Ranking minibinder variants against a DUF4124 domain-containing protein

The target is a DUF4124 domain-containing protein: MLSSLLTSALALALLAGPAPGWDGVYSYTQDGGRTAGGSPILVTWRLTLKGEACEFHGEGFQTLETFQCTAHATPQGLEVRFLRYPPPATGNRFGVEVYKPGAPLFTLSRLQGRVLTRWTGFVPDEGVARSPAPYLKKVK

The starting minibinder is: MTAKERLEEVKDDPDLNAEQAFEATKKIIEKFIKDPKLKEKALKKLEGSKVGSIPRAIKLIIKLLE

Here is the predicted structure of the unmutated complex.
């Protein structure tokens, strides 16, 4: 009995929602080089975090994508998971349900004050590192 | 023009938005990739990509055709 109460109190403290220090707006501009005609191929990804709620949006060269997501504090940082496509959509802009609710998209962590991103279920480009690296940067 | 060359033109066209690039790519796959197994793989790359960017999907399809 007594160890169950202590475990419950500690579990609540460790399993509480997003840590207060993660709220804000984060941005990463993916540079795909240039078209044959010399036009820049740029896509900007933006993560907006407020409490447990988040939105992940990409816009740029031939790209327009929005996911609603959830943010989960962990001892290692923050895990961002797919929640839904913005209603009334039930799939991506082509009608395909690529992600299911709860699917991991990426994690955030900190190293020496820098935000690091580790891409998991979502990958902005085939050439990105799959280890923690400074992709998303806090801009607000 | 080959399917590959037509896909390169779409990937390089700065005047297409995401929906226009998707539709153009789908038409090219349906009309100009003749091998049914290859066509199916290309459509899956286009429609089921976990990357939300049409140019990346096109790059993967071009690689499939090589």
């Amino acid at each position: 009995m007594l160890s169950s109460l202590l475990t419950s109190a500690l579990a609540l403290a460790l399993l509480a929602g997003p840590a207060p220090g993660w709220d804000g707006v984060y941005s990463y501009t993916q540079d795909g080089g240039r078209t044959a005609g010399g036009s820049p191929i740029l896509v900007t990804w933006r993560l907006t975090l407020k409490g447990e709620a988040c939105e992940f949006h990409g816009e740029g060269f031939q790209t327009l994508e929005t996911f609603q997501c959830t943010a989960h504090a962990t001892p290692q940082g923050l895990e961002v998971r797919f929640l839904r496509y913005p209603p009334p959509a039930t799939g991506n802009r082509f009608g395909v349900e690529v992600y299911k609710p709860g699917a991991p998209l990426f994690t955030l962590s900190r190293l020496q004050g820098r935000v690091l991103t580790r891409w998991t279920g979502f990958v902005p480009d085939e050439g990105v590192a799959r280890s923690p690296a400074p992709y998303l940067k806090k801009v607000k | 023009m080959t399917a590959k060359e037509r896909l390169e033109e779409v990937k390089d066209d700065p005047d297409l938005n995401a929906e226009q690039a998707f539709e153009a790519t789908k038409k090219i796959i349906e009309k100009f990739i003749k091998d049914p197994k290859l066509k199916e793989k290309a459509l899956k790359k286009l429609e089921g990509s976990k990357v939300g960017s049409i140019p990346r999907a096109i790059k993967l399809i071009i690689k499939l055709l090589e």

All structures and binding effects described here are predicted by computer; none is measured in a laboratory.

Step 1. The swap p.Glu19Arg reverses a charge in the binder's second helix, where Glu19 grazes target Arg93. Is it correct to say that this variant outperforms the starting design in binding the target?

Prediction: No; it underperforms. Arg19 puts a positive charge near target Arg93, so repulsion is the likely cause. The starting design remains the current lead, on which the next step builds.

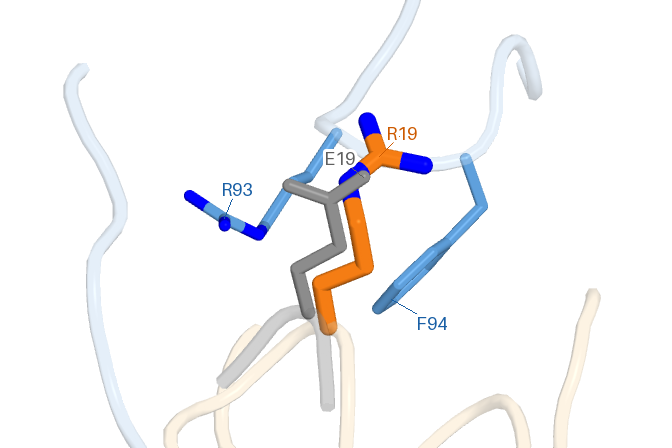
The p.Glu19Arg swap beside target Arg93 and Phe94, with the old side chain gray, the new one orange and target residues blue. Throughout, dashed lines are the polar contacts of just the one model drawn; the text follows the consensus of the predictions, so the two can differ.

Step 2. Binder loop residue Leu16 lightly contacts target Gln62, while Gly52, also in a loop, skims target Thr63 and Glu65. Does p.Leu16Thr/p.Gly52Lys improve binding, or is it a liability?

Prediction: It is a severe liability and is dropped. No reliable bound arrangement emerges, so the new contacts are unknown. Lysine may be too large for the glycine's place, but the two swaps are not tested separately.

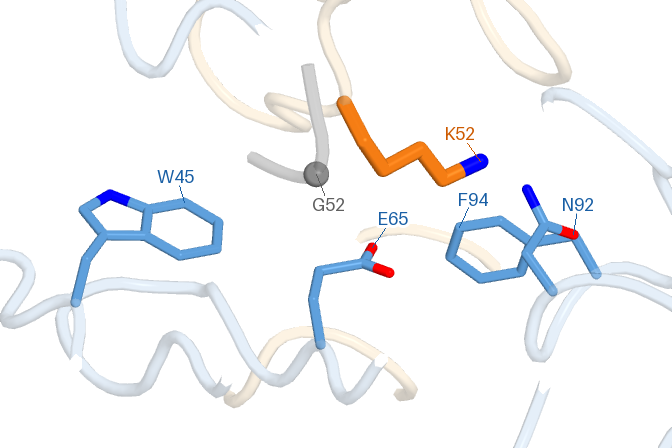
The p.Gly52Lys swap with target Trp45, Glu65, Asn92 and Phe94.

Step 3. Pro14, in a binder loop, rests against target Ser39. Would p.Pro14Leu make this binder worse at binding the target or better?

Prediction: Far worse, so proline stays. The variant cannot be placed on the target with confidence. Proline's ring restricts the backbone, and leucine may let the loop lose a shape that suits the target.

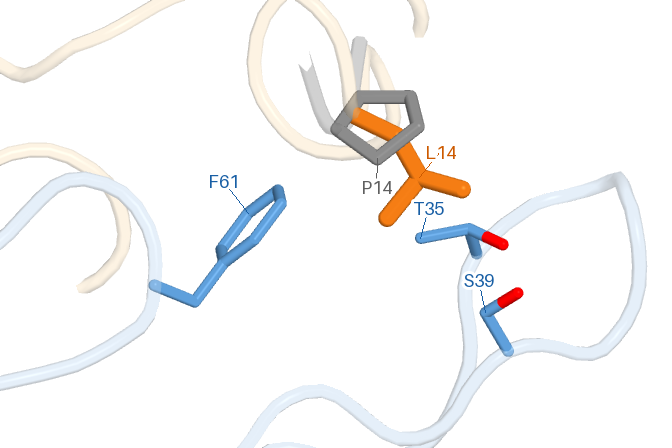
The p.Pro14Leu swap with target Thr35, Ser39 and Phe61.

Step 4. The neighboring binder residue, Asp13, makes a backbone hydrogen bond to target Gln62. Is it correct to say that p.Asp13Pro outperforms the current lead?

Prediction: No; it underperforms by a wide margin and is set aside. Its position on the target is uncertain. Proline lacks a backbone amide hydrogen and allows few backbone angles, either of which could disrupt the bond to target Gln62.

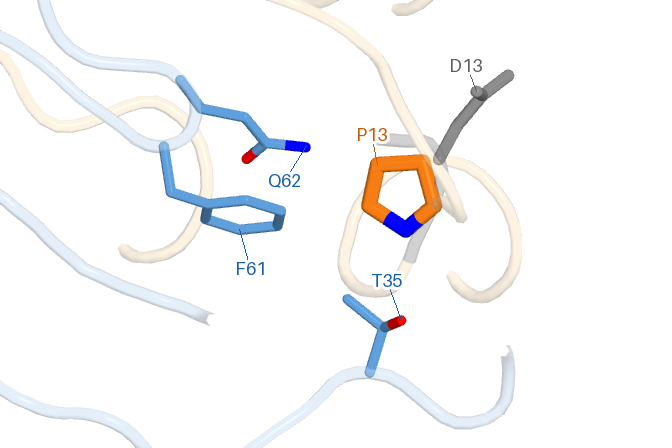
The p.Asp13Pro swap with target Thr35, Phe61 and Gln62.

Step 5. Binder loop residue Asn17 has only a glancing contact with target Gln62. Does p.Asn17Tyr improve binding, or is it a liability?

Prediction: It is a major liability, and Asn17 stays. There is no dependable model of the complex, and the faint original contact does not explain the loss. Asparagine might help start the binder's second helix, a job to which tyrosine is poorly suited.

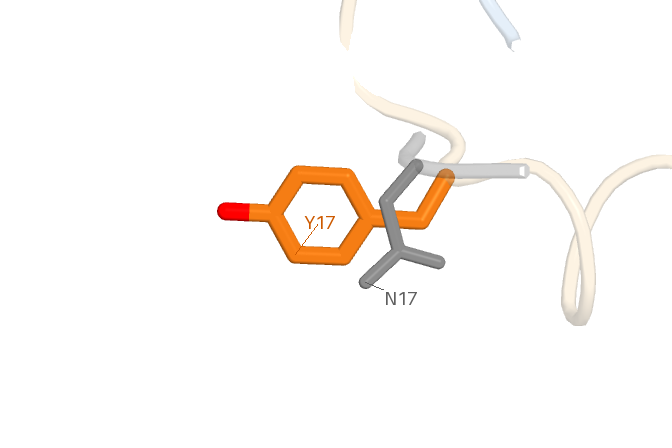
The p.Asn17Tyr swap, with no target residue near enough to draw.

Step 6. In the binder's fourth helix, Arg56 lies against target Asp125. Would p.Arg56Val make binding worse or better?

Prediction: Better, and this variant becomes the current lead. Val56 keeps the contact with target Asp125 and adds one with Glu126. Arginine looks a natural partner for these acidic residues, but it forms no salt bridge here, and compact valine may simply fit this target loop more easily.

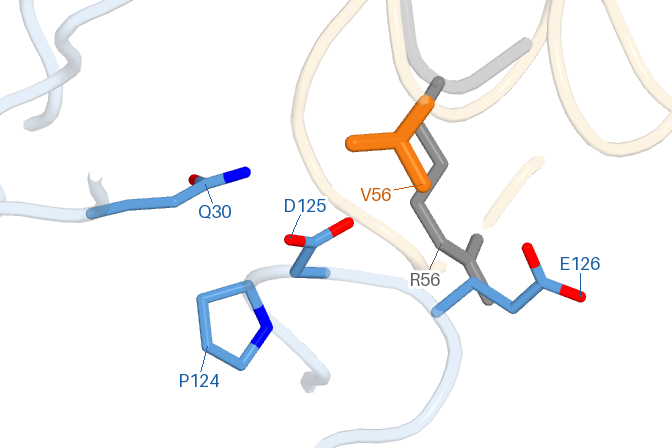
The p.Arg56Val swap with target Gln30, Pro124, Asp125 and Glu126.

Step 7. Ala18, in the binder's second helix, contacts target Thr63, and Pro55, in its fourth, sits against target Phe61 and Gln62. Is it correct to say that p.Ala18Glu/p.Pro55Val outperforms the current lead?

Prediction: No; it underperforms, and neither swap is kept. Val55 retains proline's partners. Glu18 touches target Gln62, Thr63 and Phe94 and hydrogen-bonds to the backbone of Leu64, but also approaches the negative Glu65. Binder Lys59 loses its salt bridge to target Asp125. These electrostatic costs may outweigh the added contacts, though neither swap can be blamed alone.

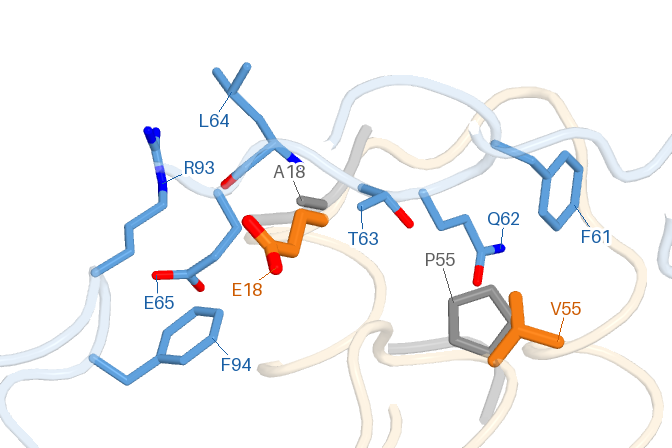
The p.Ala18Glu/p.Pro55Val swaps with target Phe61 through Glu65, Arg93 and Phe94.

Step 8. Phe22, in the binder's second helix, leans on target Phe94. Does p.Phe22Trp improve binding, or is it a liability?

Prediction: Neither; it is roughly neutral, and Phe22 stays. Trp22 meets the same target residue, suggesting that either aromatic side chain serves and the larger one adds little.

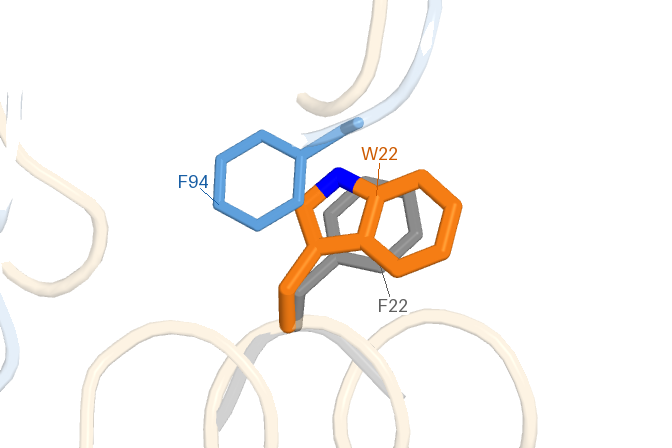
The p.Phe22Trp swap beside target Phe94.

Step 9. Asp12, in the binder's first helix, touches target Thr35, while Gly48, in its third, only brushes target Val96 and Val98. Would p.Asp12Asn/p.Gly48Tyr make binding worse or better?

Prediction: Better, so both swaps join p.Arg56Val in the current lead. Asn12 contacts target Thr35 and Ala36 and hydrogen-bonds to the latter's backbone. Tyr48 settles against target Val96, although binder Val56 loses touch with target Glu126. Asparagine's side chain can donate a hydrogen bond where aspartate's cannot, and tyrosine offers a nonpolar face to valine. Either or both could explain the gain.

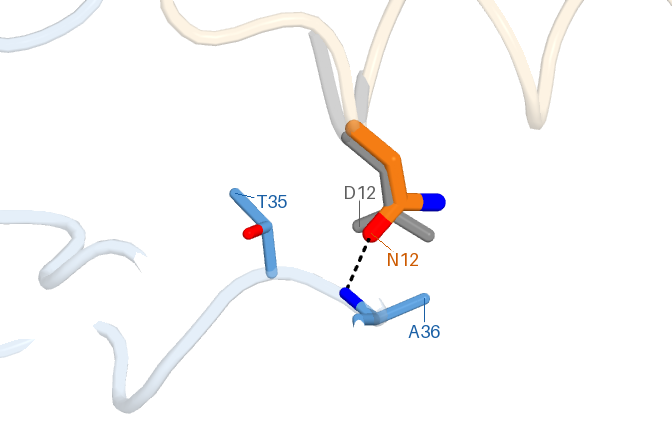
The p.Asp12Asn swap with target Thr35 and Ala36.

Step 10. Binder Ala18 sits against target Thr63, and Ile54, in the binder's fourth helix, against target Phe94. Is it correct to say that p.Ala18Asp/p.Ile54Leu outperforms the current lead?

Prediction: No; it falls far behind and is discarded. The modelled placement is too uncertain to show contacts. As in step 7, an acid at binder position 18 may be unwelcome near target Glu65, but leucine's different branching could also spoil the fit.

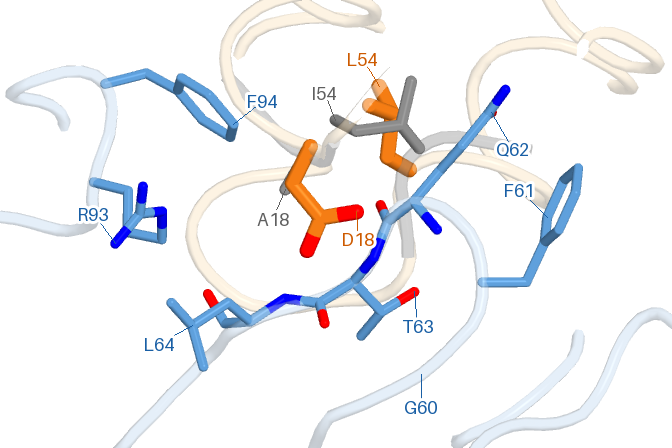
The p.Ala18Asp/p.Ile54Leu variant laid onto the earlier design's pose, with target residues including Gln62, Thr63 and Phe94.

Step 11. Binder Leu16 just reaches target Gln62, while Lys63, in the binder's fourth helix, forms a salt bridge with target Glu126. Does p.Leu16Arg/p.Lys63Tyr improve binding, or is it a liability?

Prediction: Neither; it is about neutral, and the current lead stands. Arg16 stays at the fringe of target Gln62, and Tyr63 finds no lasting partner. The salt bridge appears dispensable, unless the two swaps offset each other.

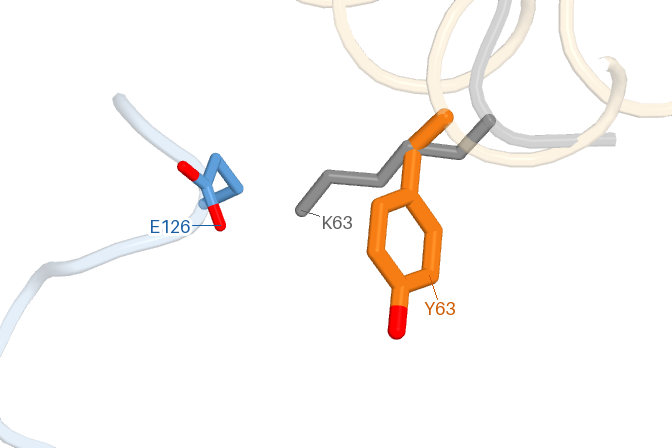
The p.Lys63Tyr swap with target Glu126.

Step 12. Leu60, also in the binder's fourth helix, rests on target Glu126. Would p.Leu60Glu make binding worse or better?

Prediction: Neither better nor worse, so Leu60 stays. Glu60 brings a negative charge near target Glu126, and binder Lys50 loses its backbone hydrogen bond with target Val123. Meanwhile, binder Glu19 gains a salt bridge to target Arg93, which may balance those costs.

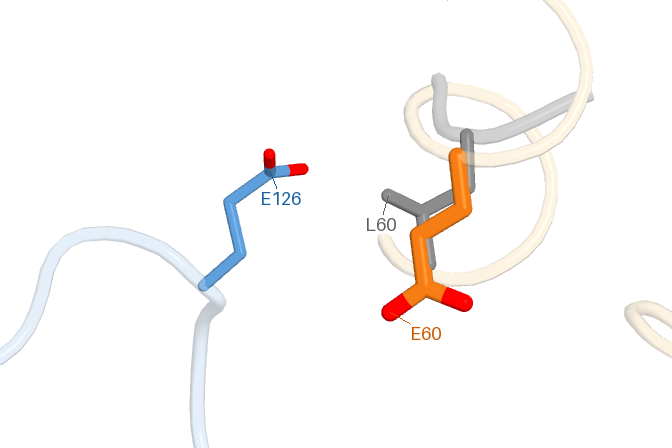
The p.Leu60Glu swap beside target Glu126.

Step 13. Binder Glu19 grazes target Arg93 and Phe94. Binder loop residue Lys50 lies along target Val98 and Tyr99, with backbone hydrogen bonds to Tyr99 and Val123. Is it correct to say that p.Glu19Pro/p.Lys50Leu outperforms the current lead?

Prediction: No; it underperforms and is not kept. Pro19 presses against target Arg93, while Leu50 retains only the bond to target Val123. Branched leucine may fit less well than slender lysine, and proline cannot pair with arginine's charge. Either swap could be responsible.

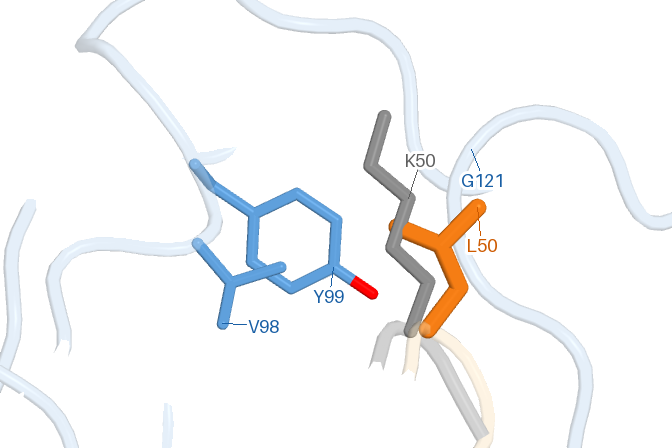
The p.Lys50Leu swap with target Val98, Tyr99 and Gly121.

Step 14. Glu47, in the binder's third helix, skims target Asn92, Val96 and Val98, and binder Lys50 engages target Val98, Tyr99 and Val123. Does p.Glu47Asp/p.Lys50Glu improve binding, or is it a liability?

Prediction: It is a liability, and both swaps are dropped. Asp47 contacts target Val96. Glu50 rests on target Val123, keeps that backbone bond and forms a salt bridge with target Arg130, while binder Glu19 pairs with target Arg93. Yet position 50 again loses target Val98 and Tyr99, suggesting that those contacts matter more than the new charge pairs, though no swap there is tested alone.

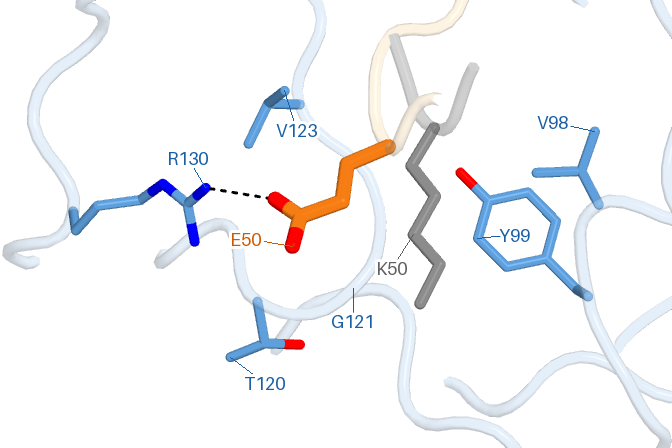
The p.Lys50Glu swap with target residues including Val98, Tyr99, Val123 and Arg130.

Step 15. Binder Glu47 still has only marginal contact with target Asn92, Val96 and Val98. Would reversing its charge with p.Glu47Lys make binding worse or better?

Prediction: About the same, so Glu47 stays. Lys47 brushes the same residues, and binder Glu19 gains a salt bridge to target Arg93. Charge probably matters little at position 47 because its target neighbors are uncharged and hardly engaged.

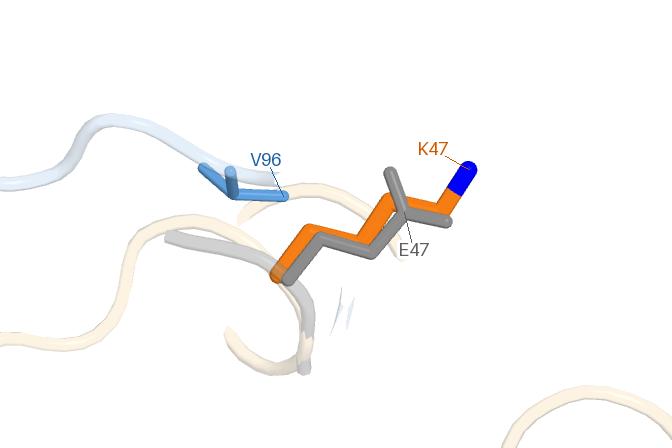
The p.Glu47Lys swap beside target Val96.

Step 16. Pro55, near the start of the binder's fourth helix, contacts target Phe61 and Gln62. Is it correct to say that p.Pro55Tyr outperforms the current lead?

Prediction: Yes; it outperforms it by a wide margin and becomes the current lead. Tyr55 keeps both partners, reaches target Ile41, hydrogen-bonds to target Gln30 and makes a backbone hydrogen bond to target Gln62. Binder Ser53 gains a hydrogen bond to target Thr63, binder Ile54 a backbone bond with target Gln62, and binder Lys59 a salt bridge to target Glu126. Binder Gly52 gives up a backbone bond with target Val123. Tyrosine probably helps by reaching the target's strands with its ring and hydroxyl while supplying the amide hydrogen that proline lacks. Valine, in step 7, has that hydrogen too but finds no new partners.

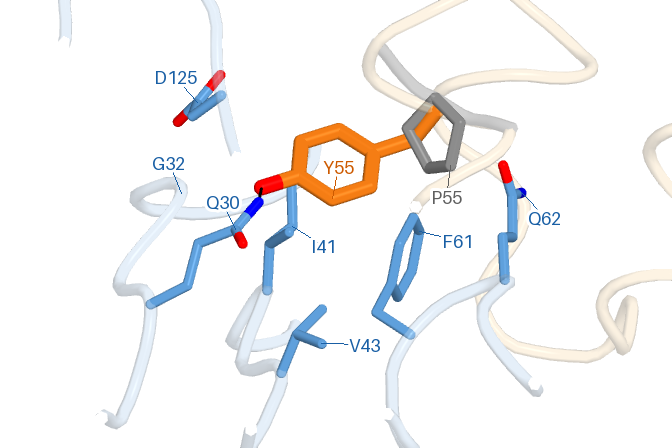
The p.Pro55Tyr swap with target residues including Gln30, Ile41, Phe61 and Gln62.

Step 17. Binder Glu19 now forms a salt bridge with target Arg93, and binder Gly52 lightly borders target Trp45, Thr63, Glu65 and Phe122 through Pro124. Does p.Glu19Gln/p.Gly52Ile improve binding, or is it a liability?

Prediction: It is a severe liability and is not adopted. Gln19 has no stable contact, and Ile52 only grazes target Glu65 and Val123. Binder Lys50 trades target Val98 for Asn92, Phe94 and Val96, while binder Ala18 and Tyr48 lose target Gln62 and Val96, respectively. Together with step 2, this suggests that bulk at position 52 displaces the binder's loop, although the lost salt bridge may contribute.

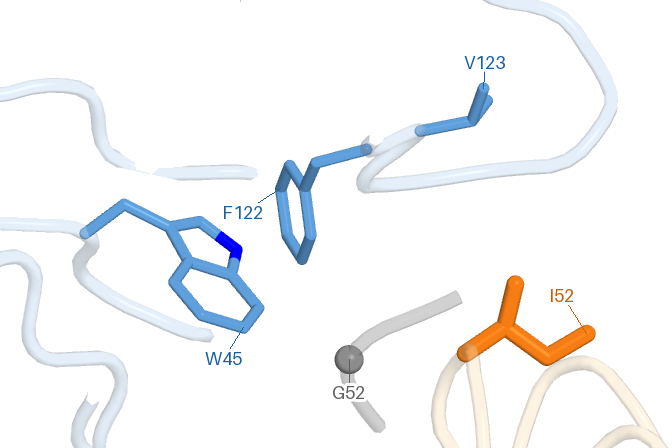
The p.Gly52Ile swap with target Trp45, Phe122 and Val123.

The best design overall comes from step 16, carries p.Asp12Asn/p.Gly48Tyr/p.Pro55Tyr/p.Arg56Val and has a confidently modelled interface. It is predicted to bind far better than the start.

Its sequence is: MTAKERLEEVKNDPDLNAEQAFEATKKIIEKFIKDPKLKEKALKKLEYSKVGSIYVAIKLIIKLLE

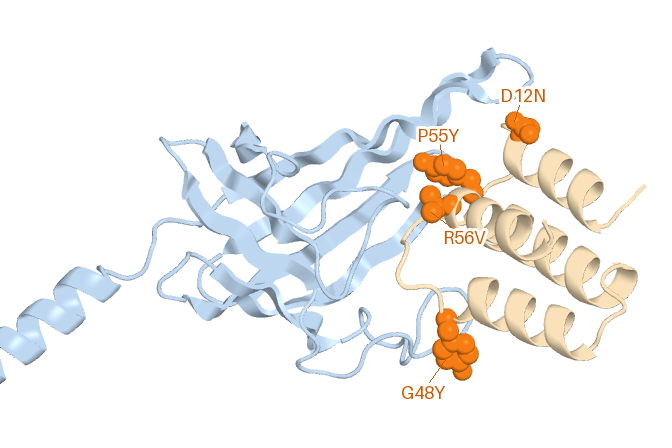
The whole final complex, with the target pale blue, the binder pale orange and side chains that differ from the start as orange spheres.

The predictions favor a binder that surrounds target Gln62, with backbone hydrogen bonds from binder positions 10, 13, 54 and 55 and small alanines at 18 and 21. The clearest preference is tyrosine at 55, reaching target Gln30 and Ile41. They also favor an aromatic residue at 22 and isoleucine at 54 against target Phe94, lysine at 50 along target Val98 and Tyr99, and valine at 56 beside target Asp125, with binder Lys59 pairing with that acidic loop. Binder Asn12 and Tyr48 are favored as a pair, while positions 47, 60 and 63 appear more tolerant.

The predictions argue against proline at binder position 13, leucine at 14, tyrosine at 17 and a positive charge at 19, near target Arg93. Less certainly, because the evidence comes from paired swaps, they also disfavor acids at 18, replacing binder Lys50, and bulky side chains in place of binder Gly52.